Q: The target is a LapB repeat-containing protein from Listeria monocytogenes.

Target sequence: SKPVITADEKVSYPEGTSKTAAEFLTDIHATKDDGSPIEVDLNAFDFGTAGSYTVTLTAVDTAGKEATPIQVTIIITNDN

Starting binder: VTDREIEQLIDAILELQRQVRKAAAADSAESRKEEKKLQKQMQQLHQDLAEAFREQKRERKAAAQ

Predicted structure:
């Protein structure tokens, strides 16, 4: 059966924060039940602009079965 | 723009996200159609929140002189 991704619903960072994909995944407690890596694409994401952004977590197990993708909301807050 | 108004928009986004997660787990033709509708609604709320943050930032900058 398909692997299952578990993660928090949201995370908040102040404007100007810098996070790698690995750091982000740790911050939201992203886990997957088969031990294979979870992927997220933060390339278009702008930590320097206050707002909210939805990113999608994906994963594929070694047998090629895709996890149901899940969405996580990133809140970038005004930091003043 | 107040912190309460910001929080209300965030709460609305998270509620839609919960529904998207539920629809994605159901993995049916009906749930995929619902997922697409919900994602469009979330996109509008993201735009609303971005504008709310911009307005709040302008207000705080003006108050700080």
């Amino acid at each position: 059966s398909k692997p299952v991704i578990t993660a928090d619903e949201k995370v908040s960072y102040p404007e100007g924060t810098s996070k790698t994909a690995a750091e982000f995944l740790t911050d939201i407690h992203a886990t997957k039940d088969d031990g294979s890596p979870i992927e997220v694409d933060l390339n278009a994401f702008d930590f320097g602009t206050a707002g909210s952004y939805t990113v999608t977590l994906t994963a594929v197990d070694t047998a090629g079965k895709e996890a149901t993708p899940i969405q996580v909301t990133i809140i970038i807050t005004n930091d003043n | 723009v107040t912190d309460r108004e910001i929080e209300q928009l965030i709460d609305a986004i998270l509620e839609l996200q919960r529904q998207v997660r539920k629809a994605a787990a159901a993995d049916s033709a009906e749930s995929r159609k619902e997922e697409k509708k919900l994602q469009k609604q979330m996109q509008q709320l993201h735009q609303d929140l971005a504008e709310a943050f911009r307005e709040q930032k302008r207000e705080r900058k003006a108050a700080a002189q």

A: All structures and binding effects discussed here are computed predictions, not measurements.

Q: How does the binder fare with H46Y/K57Y?

A: This candidate comes out far behind the starting design in the prediction. On the binder's second helix, H46 hydrogen-bonds to target S52 and T54 and rests against S52 and Y53, while K57 forms a salt bridge with target E15. Tyrosine adds bulk at 46 and removes the charge at 57. Either could hurt, but the candidate has no reliable placement to inspect.

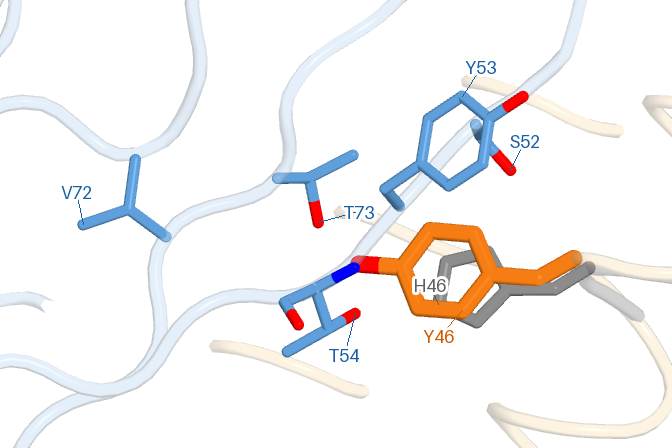
H46Y is laid onto the starting pose beside target S52, Y53 and T54, with the old side chain gray, the new one orange and target residues blue. Each close-up shows one of several predicted models, with close polar atoms joined by dashes; the discussion ignores those that don't recur across predictions.

Q: What about I10V/R18H/D27E/F53S?

A: The prediction puts it far behind the parent sequence, the best design so far. Binder F53 lies against target A50, G51, I75 and T77, whereas serine reaches only A50. In the first helix, V10 loses target K10 and H18 gives up the salt bridge to target E9. These losses probably outweigh a new salt bridge from loop residue E27 to target K2.

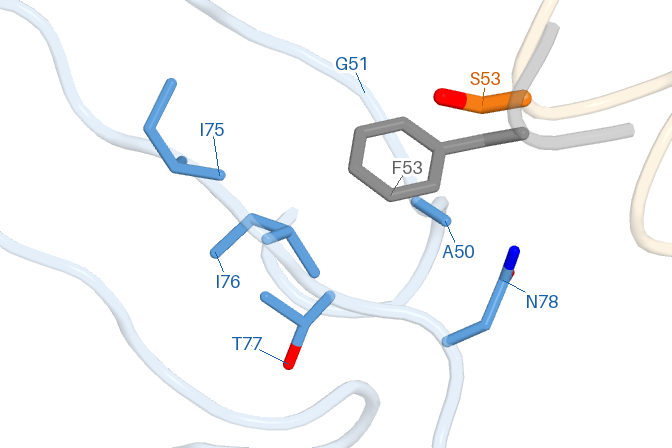
F53S is shown with target A50, G51, I75, T77 and N78.

Q: What does Q17N do?

A: It comes out behind in the prediction. From the first helix, Q17 hydrogen-bonds to the target backbone at E9, Q71 and T73 and to the T73 side chain, while nestling against Q71 and V72. Asparagine keeps only the Q71 backbone bond, suggesting that its amide sits on too short a stalk to reach the other partners.

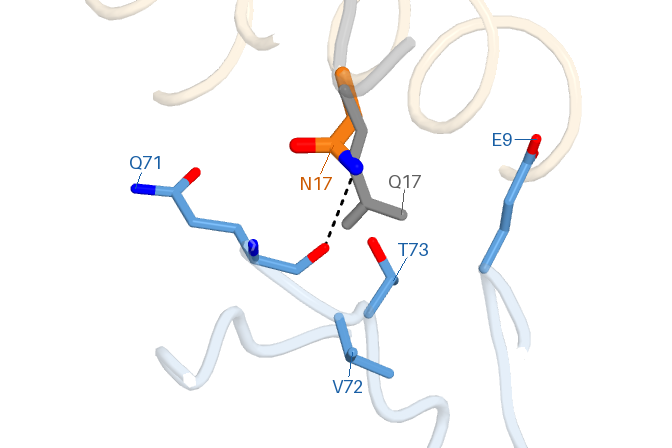
Q17N appears beside target E9, Q71, V72 and T73.

Q: And I10M/L14K/D27G/L49Q?

A: That candidate lands far behind in the prediction. In the parent sequence, I10 meets target K10 and I75, L14 meets target E9 and K10, and L49 meets target S52. Adding charge and polarity to this nonpolar binder face may spoil the fit, but the new contacts are too uncertain to tell.

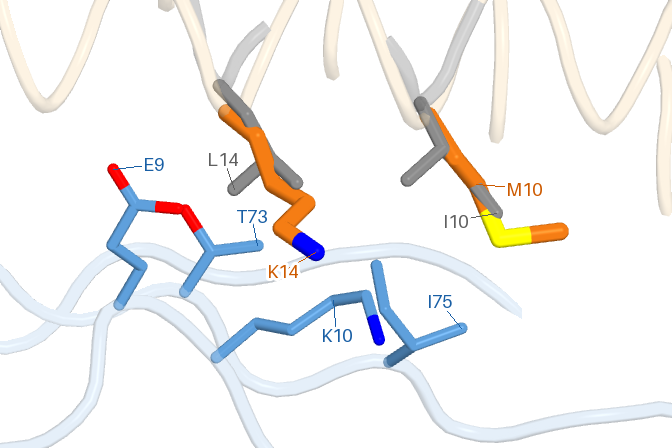
I10M/L14K is overlaid on the parent's pose near target E9, K10, T73 and I75.

Q: How does L14M/A25V/A50P/F53A compare?

A: It comes out far behind, with no dependable predicted arrangement on the target. F53A removes the ring that covers target G51, I75 and T77, and proline at binder position 50 could distort the second helix. Both are plausible causes, though neither is separated from the other swaps.

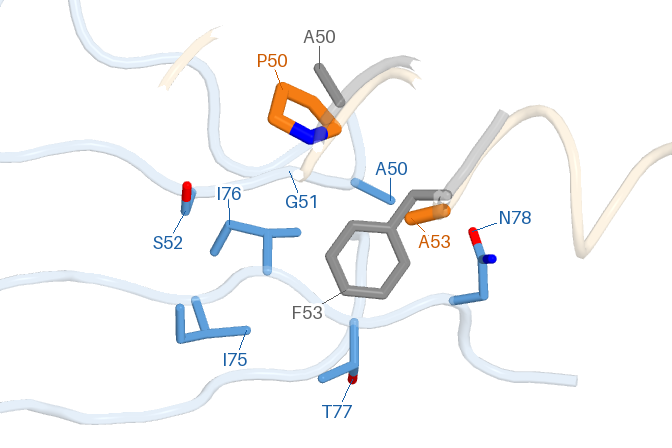
Binder swaps A50P/F53A are laid onto the parent's pose by target A50, G51, I75 and T77.

Q: What happens with Q17N/A25M/Q39H/K57Y?

A: In the prediction it falls far behind. Q17N is already unfavorable alone, and K57Y removes the charge that pairs with target E15. Binder A25 and Q39 only graze target T68 and Q71, respectively. Where their replacements sit is unclear, since the candidate cannot be placed with confidence.

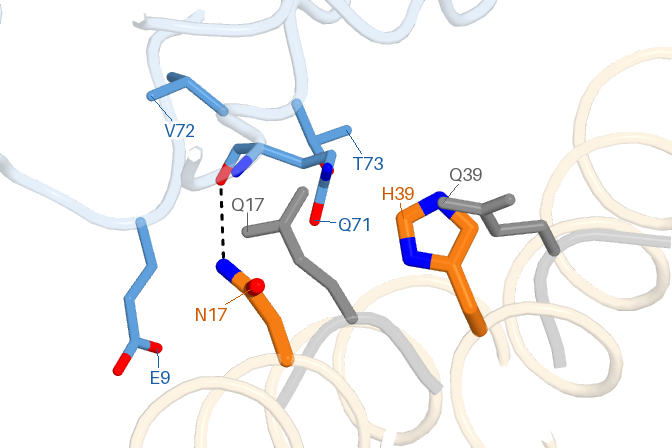
Q17N/Q39H is shown with target E9, Q71, V72 and T73.

Q: Where does I13T/Q17M/M42Q/A50S land?

A: Behind the parent sequence in the prediction. Binder M17 lies along target E9, Q71 and V72 without glutamine's hydrogen bonds. Q42 trades packing against target T54 for a hydrogen bond to Q71, S50 bonds to the backbone of target S52, and H46 gains packing against target T54. T13 stays marginal. The gains apparently fall short of the losses, though no single swap can be blamed.

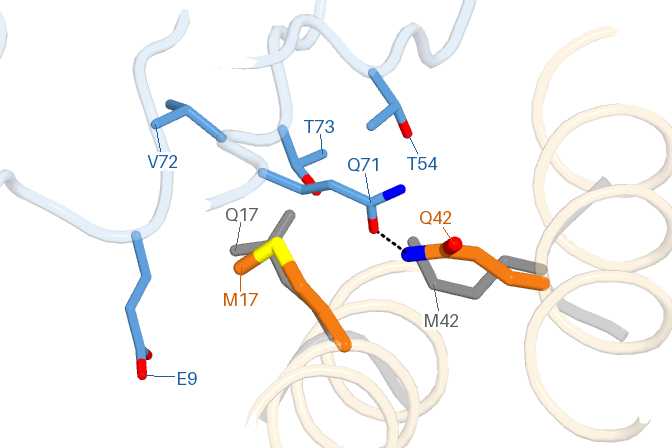
Q17M/M42Q appears among target E9, T54, Q71, V72 and T73.

Q: What about Q17V/R21Q/H46L/F53V?

A: It comes out far behind in the prediction, and its position on the target is unresolved. The swaps strip the hydrogen-bonding groups from binder positions 17 and 46, shrink 53, and replace R21, which touches target I70 and bonds to the Q71 backbone. Disturbing both helices may leave too little to anchor the binder.

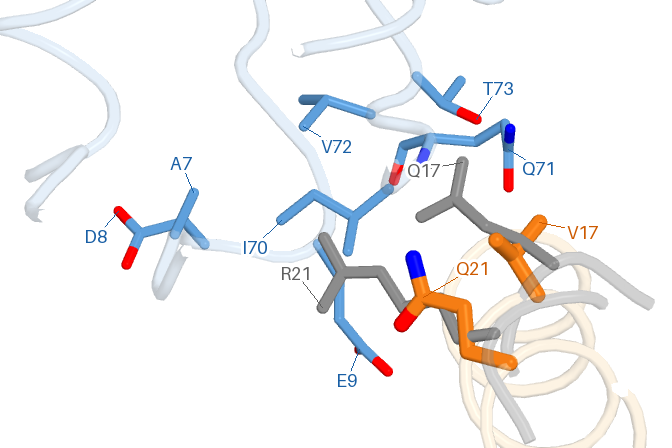
Q17V/R21Q is overlaid on the parent's pose near target E9, I70, Q71 and T73.

Q: How does R21A/Q39T fare?

A: This candidate comes out ahead in the prediction and becomes the parent sequence. Neither new residue keeps a steady hold on the target. R21's contacts with target I70 and Q71 disappear, as do Q39's brush with Q71 and binder R18's packing against target E9. The contacts do not explain the gain. Alanine's liking for helices might contribute, but neither swap is isolated.

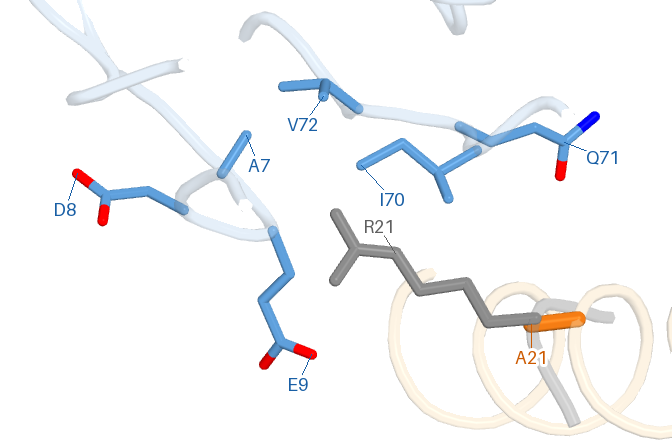
R21A is shown near target E9, I70, Q71 and V72.

Q: What does H46L do alone?

A: The prediction places it far behind. Leucine rests against target S52 and T54 but cannot hydrogen-bond to their hydroxyls as histidine does, and it loses target Y53. Binder L49 gains packing against target S52, while F53 loses its packing against target N78. This hydroxyl-rich strand seems to need a polar partner.

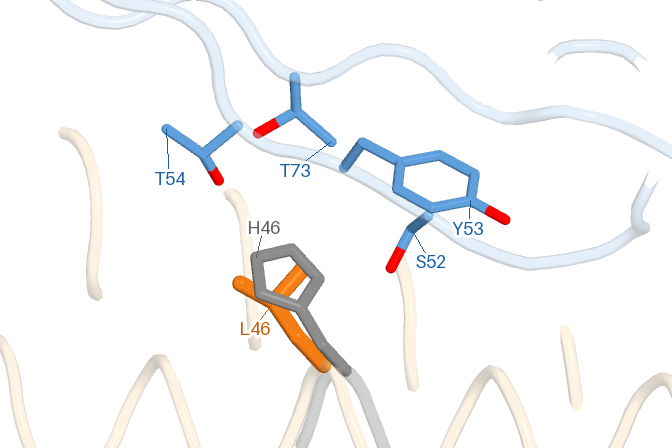
H46L appears beside target S52, Y53, T54 and T73.

Q: And L49V?

A: It comes out ahead in the prediction and is carried forward. In the parent sequence, L49 on the second helix only skims target S52 and I75, whereas valine settles against G51 and S52. Its compact, branched shape may suit the surface beside a glycine, enough to offset binder I10 losing its packing against target K10.

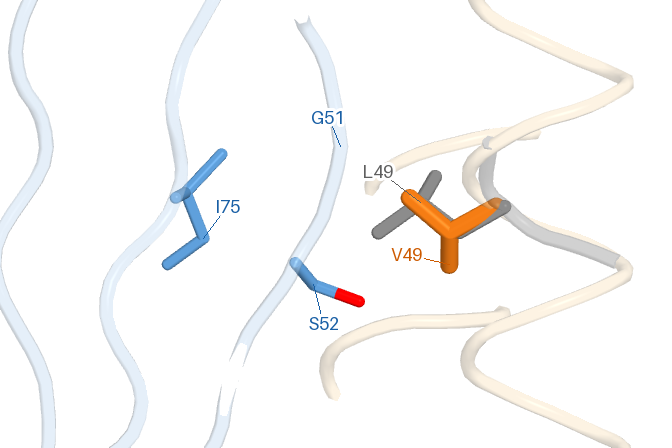
L49V is shown with target G51, S52 and I75.

Q: What comes of I10L/Q17E?

A: It falls far behind in the prediction. Binder L10 still meets target I75. E17 keeps a hydrogen bond to target T73 but exchanges the backbone bonds at E9, Q71 and T73 for one at V72. Glutamate cannot donate to backbone carbonyls as glutamine can, and its charge may be unwelcome here, although I10L could share the blame.

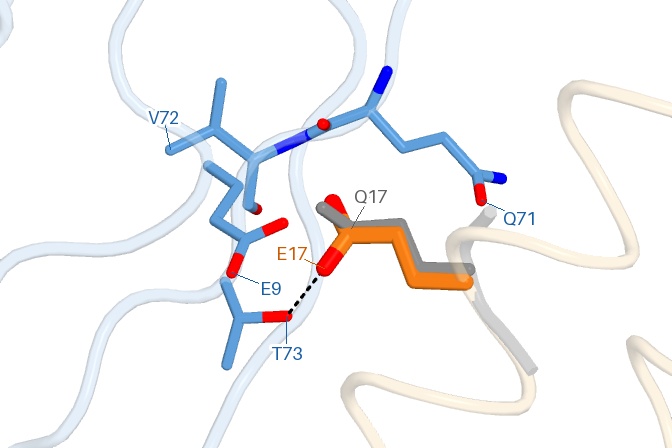
Q17E appears with target E9, Q71, V72 and T73.

Q: How about F53W/Q56Y/K57V/R60Q?

A: That candidate comes out far behind, with no trustworthy predicted complex. In the parent sequence, F53, Q56 and K57 all engage target N78, K57 pairs with target E15, and R60 touches target N80. Larger rings may crowd this end of the second helix, and valine cannot keep the salt bridge.

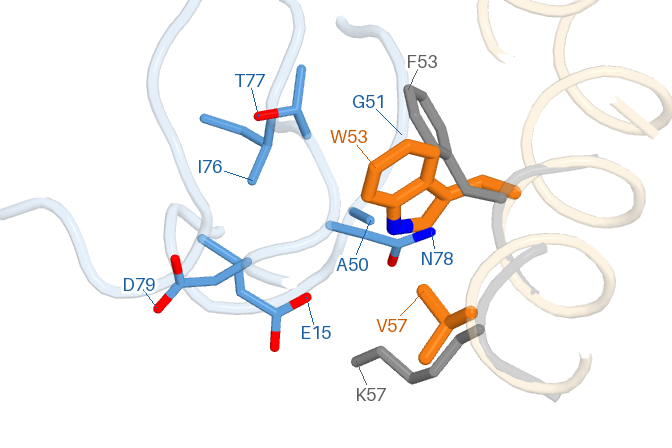
F53W/K57V is laid onto the parent's pose near target E15, G51, T77 and N78.

Q: Where does Q17L/E30D/T39Q/M42I stand?

A: About level in the prediction, so the parent sequence stays. Binder L17 leans on target Q71 and loses all of glutamine's hydrogen bonds. Q39 and I42 only brush the target, and D30 makes no lasting contact. Nothing in the contacts explains the tolerance, but the bonds from position 17 appear dispensable in this combination.

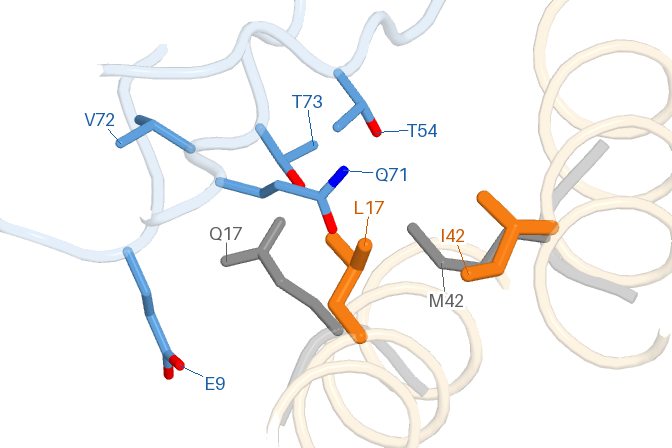
Q17L/M42I is shown among target E9, T54, Q71, V72 and T73.

Q: What happens with E5D/S28T/E35M/E51K?

A: It comes out ahead in the prediction, and all four swaps join the parent sequence. Binder position 5 lies in the first helix, 28 in the loop, and 35 and 51 in the second helix. None touches the target steadily before or after, so contacts offer no explanation. A less negative binder or a subtle change in its fold might be responsible.

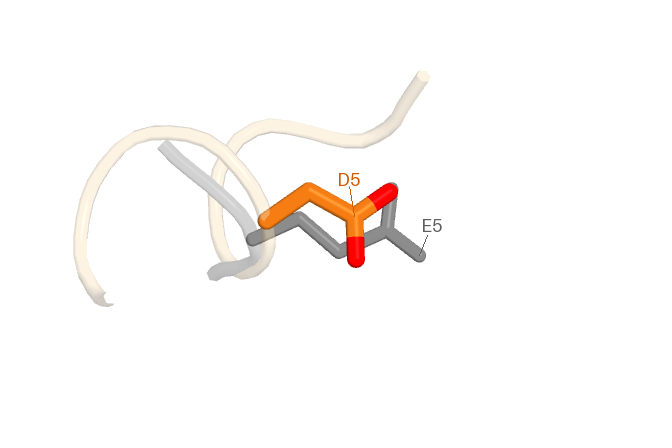
E5D is shown with no target residue close enough to draw.

Q: And Q17E/H46N?

A: The prediction leaves it behind the parent sequence. Binder E17 again trades glutamine's backbone bonds for one to target V72, and it sits close to target E9, where like charges may repel. N46 still hydrogen-bonds to target S52 and T54 but loses the S52 backbone bond and the Y53 packing. Either swap could carry the cost.

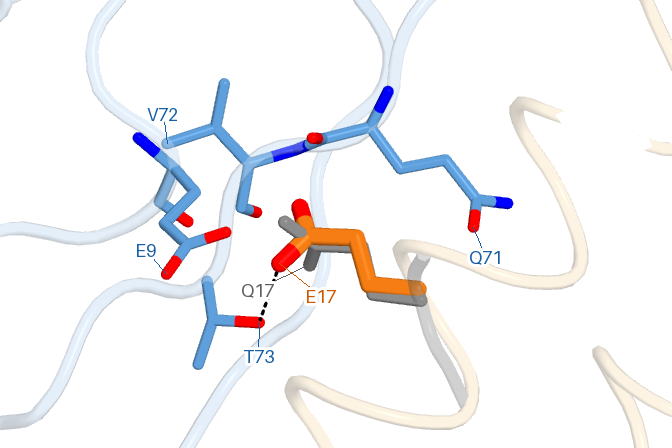
Q17E is drawn beside target E9, Q71, V72 and T73.

Q: Which design is best overall?

A: The one carrying E5D/R21A/S28T/E35M/Q39T/L49V/E51K, which comes out far ahead of the start in the prediction.

Its sequence: VTDRDIEQLIDAILELQRQVAKAAAADTAESRKEMKKLTKQMQQLHQDVAKAFREQKRERKAAAQ

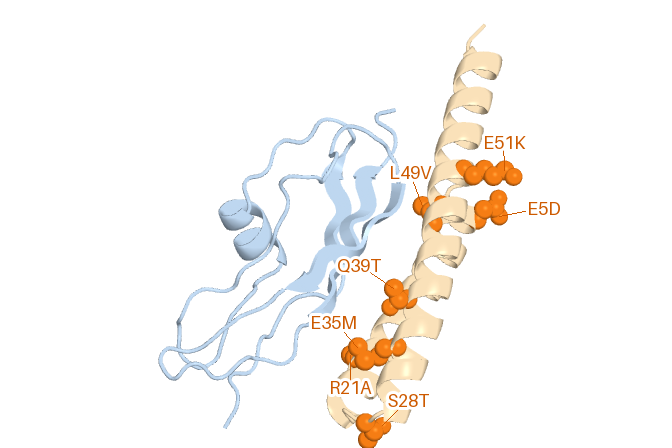
The whole final complex shows the target in pale blue and the binder in pale orange, with side chains that differ from the start as orange spheres.

Q: What does this target want from a binder?

A: On the second helix, the predictions favor histidine at 46 to hydrogen-bond with target S52 and T54, and compact valine at 49 against target G51 and S52. They also favor keeping the F53 ring over target A50, G51, I75 and T77 and a positive K57 opposite target E15, though those positions change only alongside others.

On the first helix, the favored design has nonpolar I10 against target I75, nonpolar L14 against target E9 and K10, and positive R18 paired with E9. Q17 bonds to the target backbone at E9, Q71 and T73, although leucine is tolerated there in one combination. Binder R21 is not needed.

The predictions argue most directly against asparagine at 17 and leucine at 46. With less certainty, because those swaps come in groups, they also disfavor a negative charge at 17, proline in the second helix, and either shrinking or enlarging F53.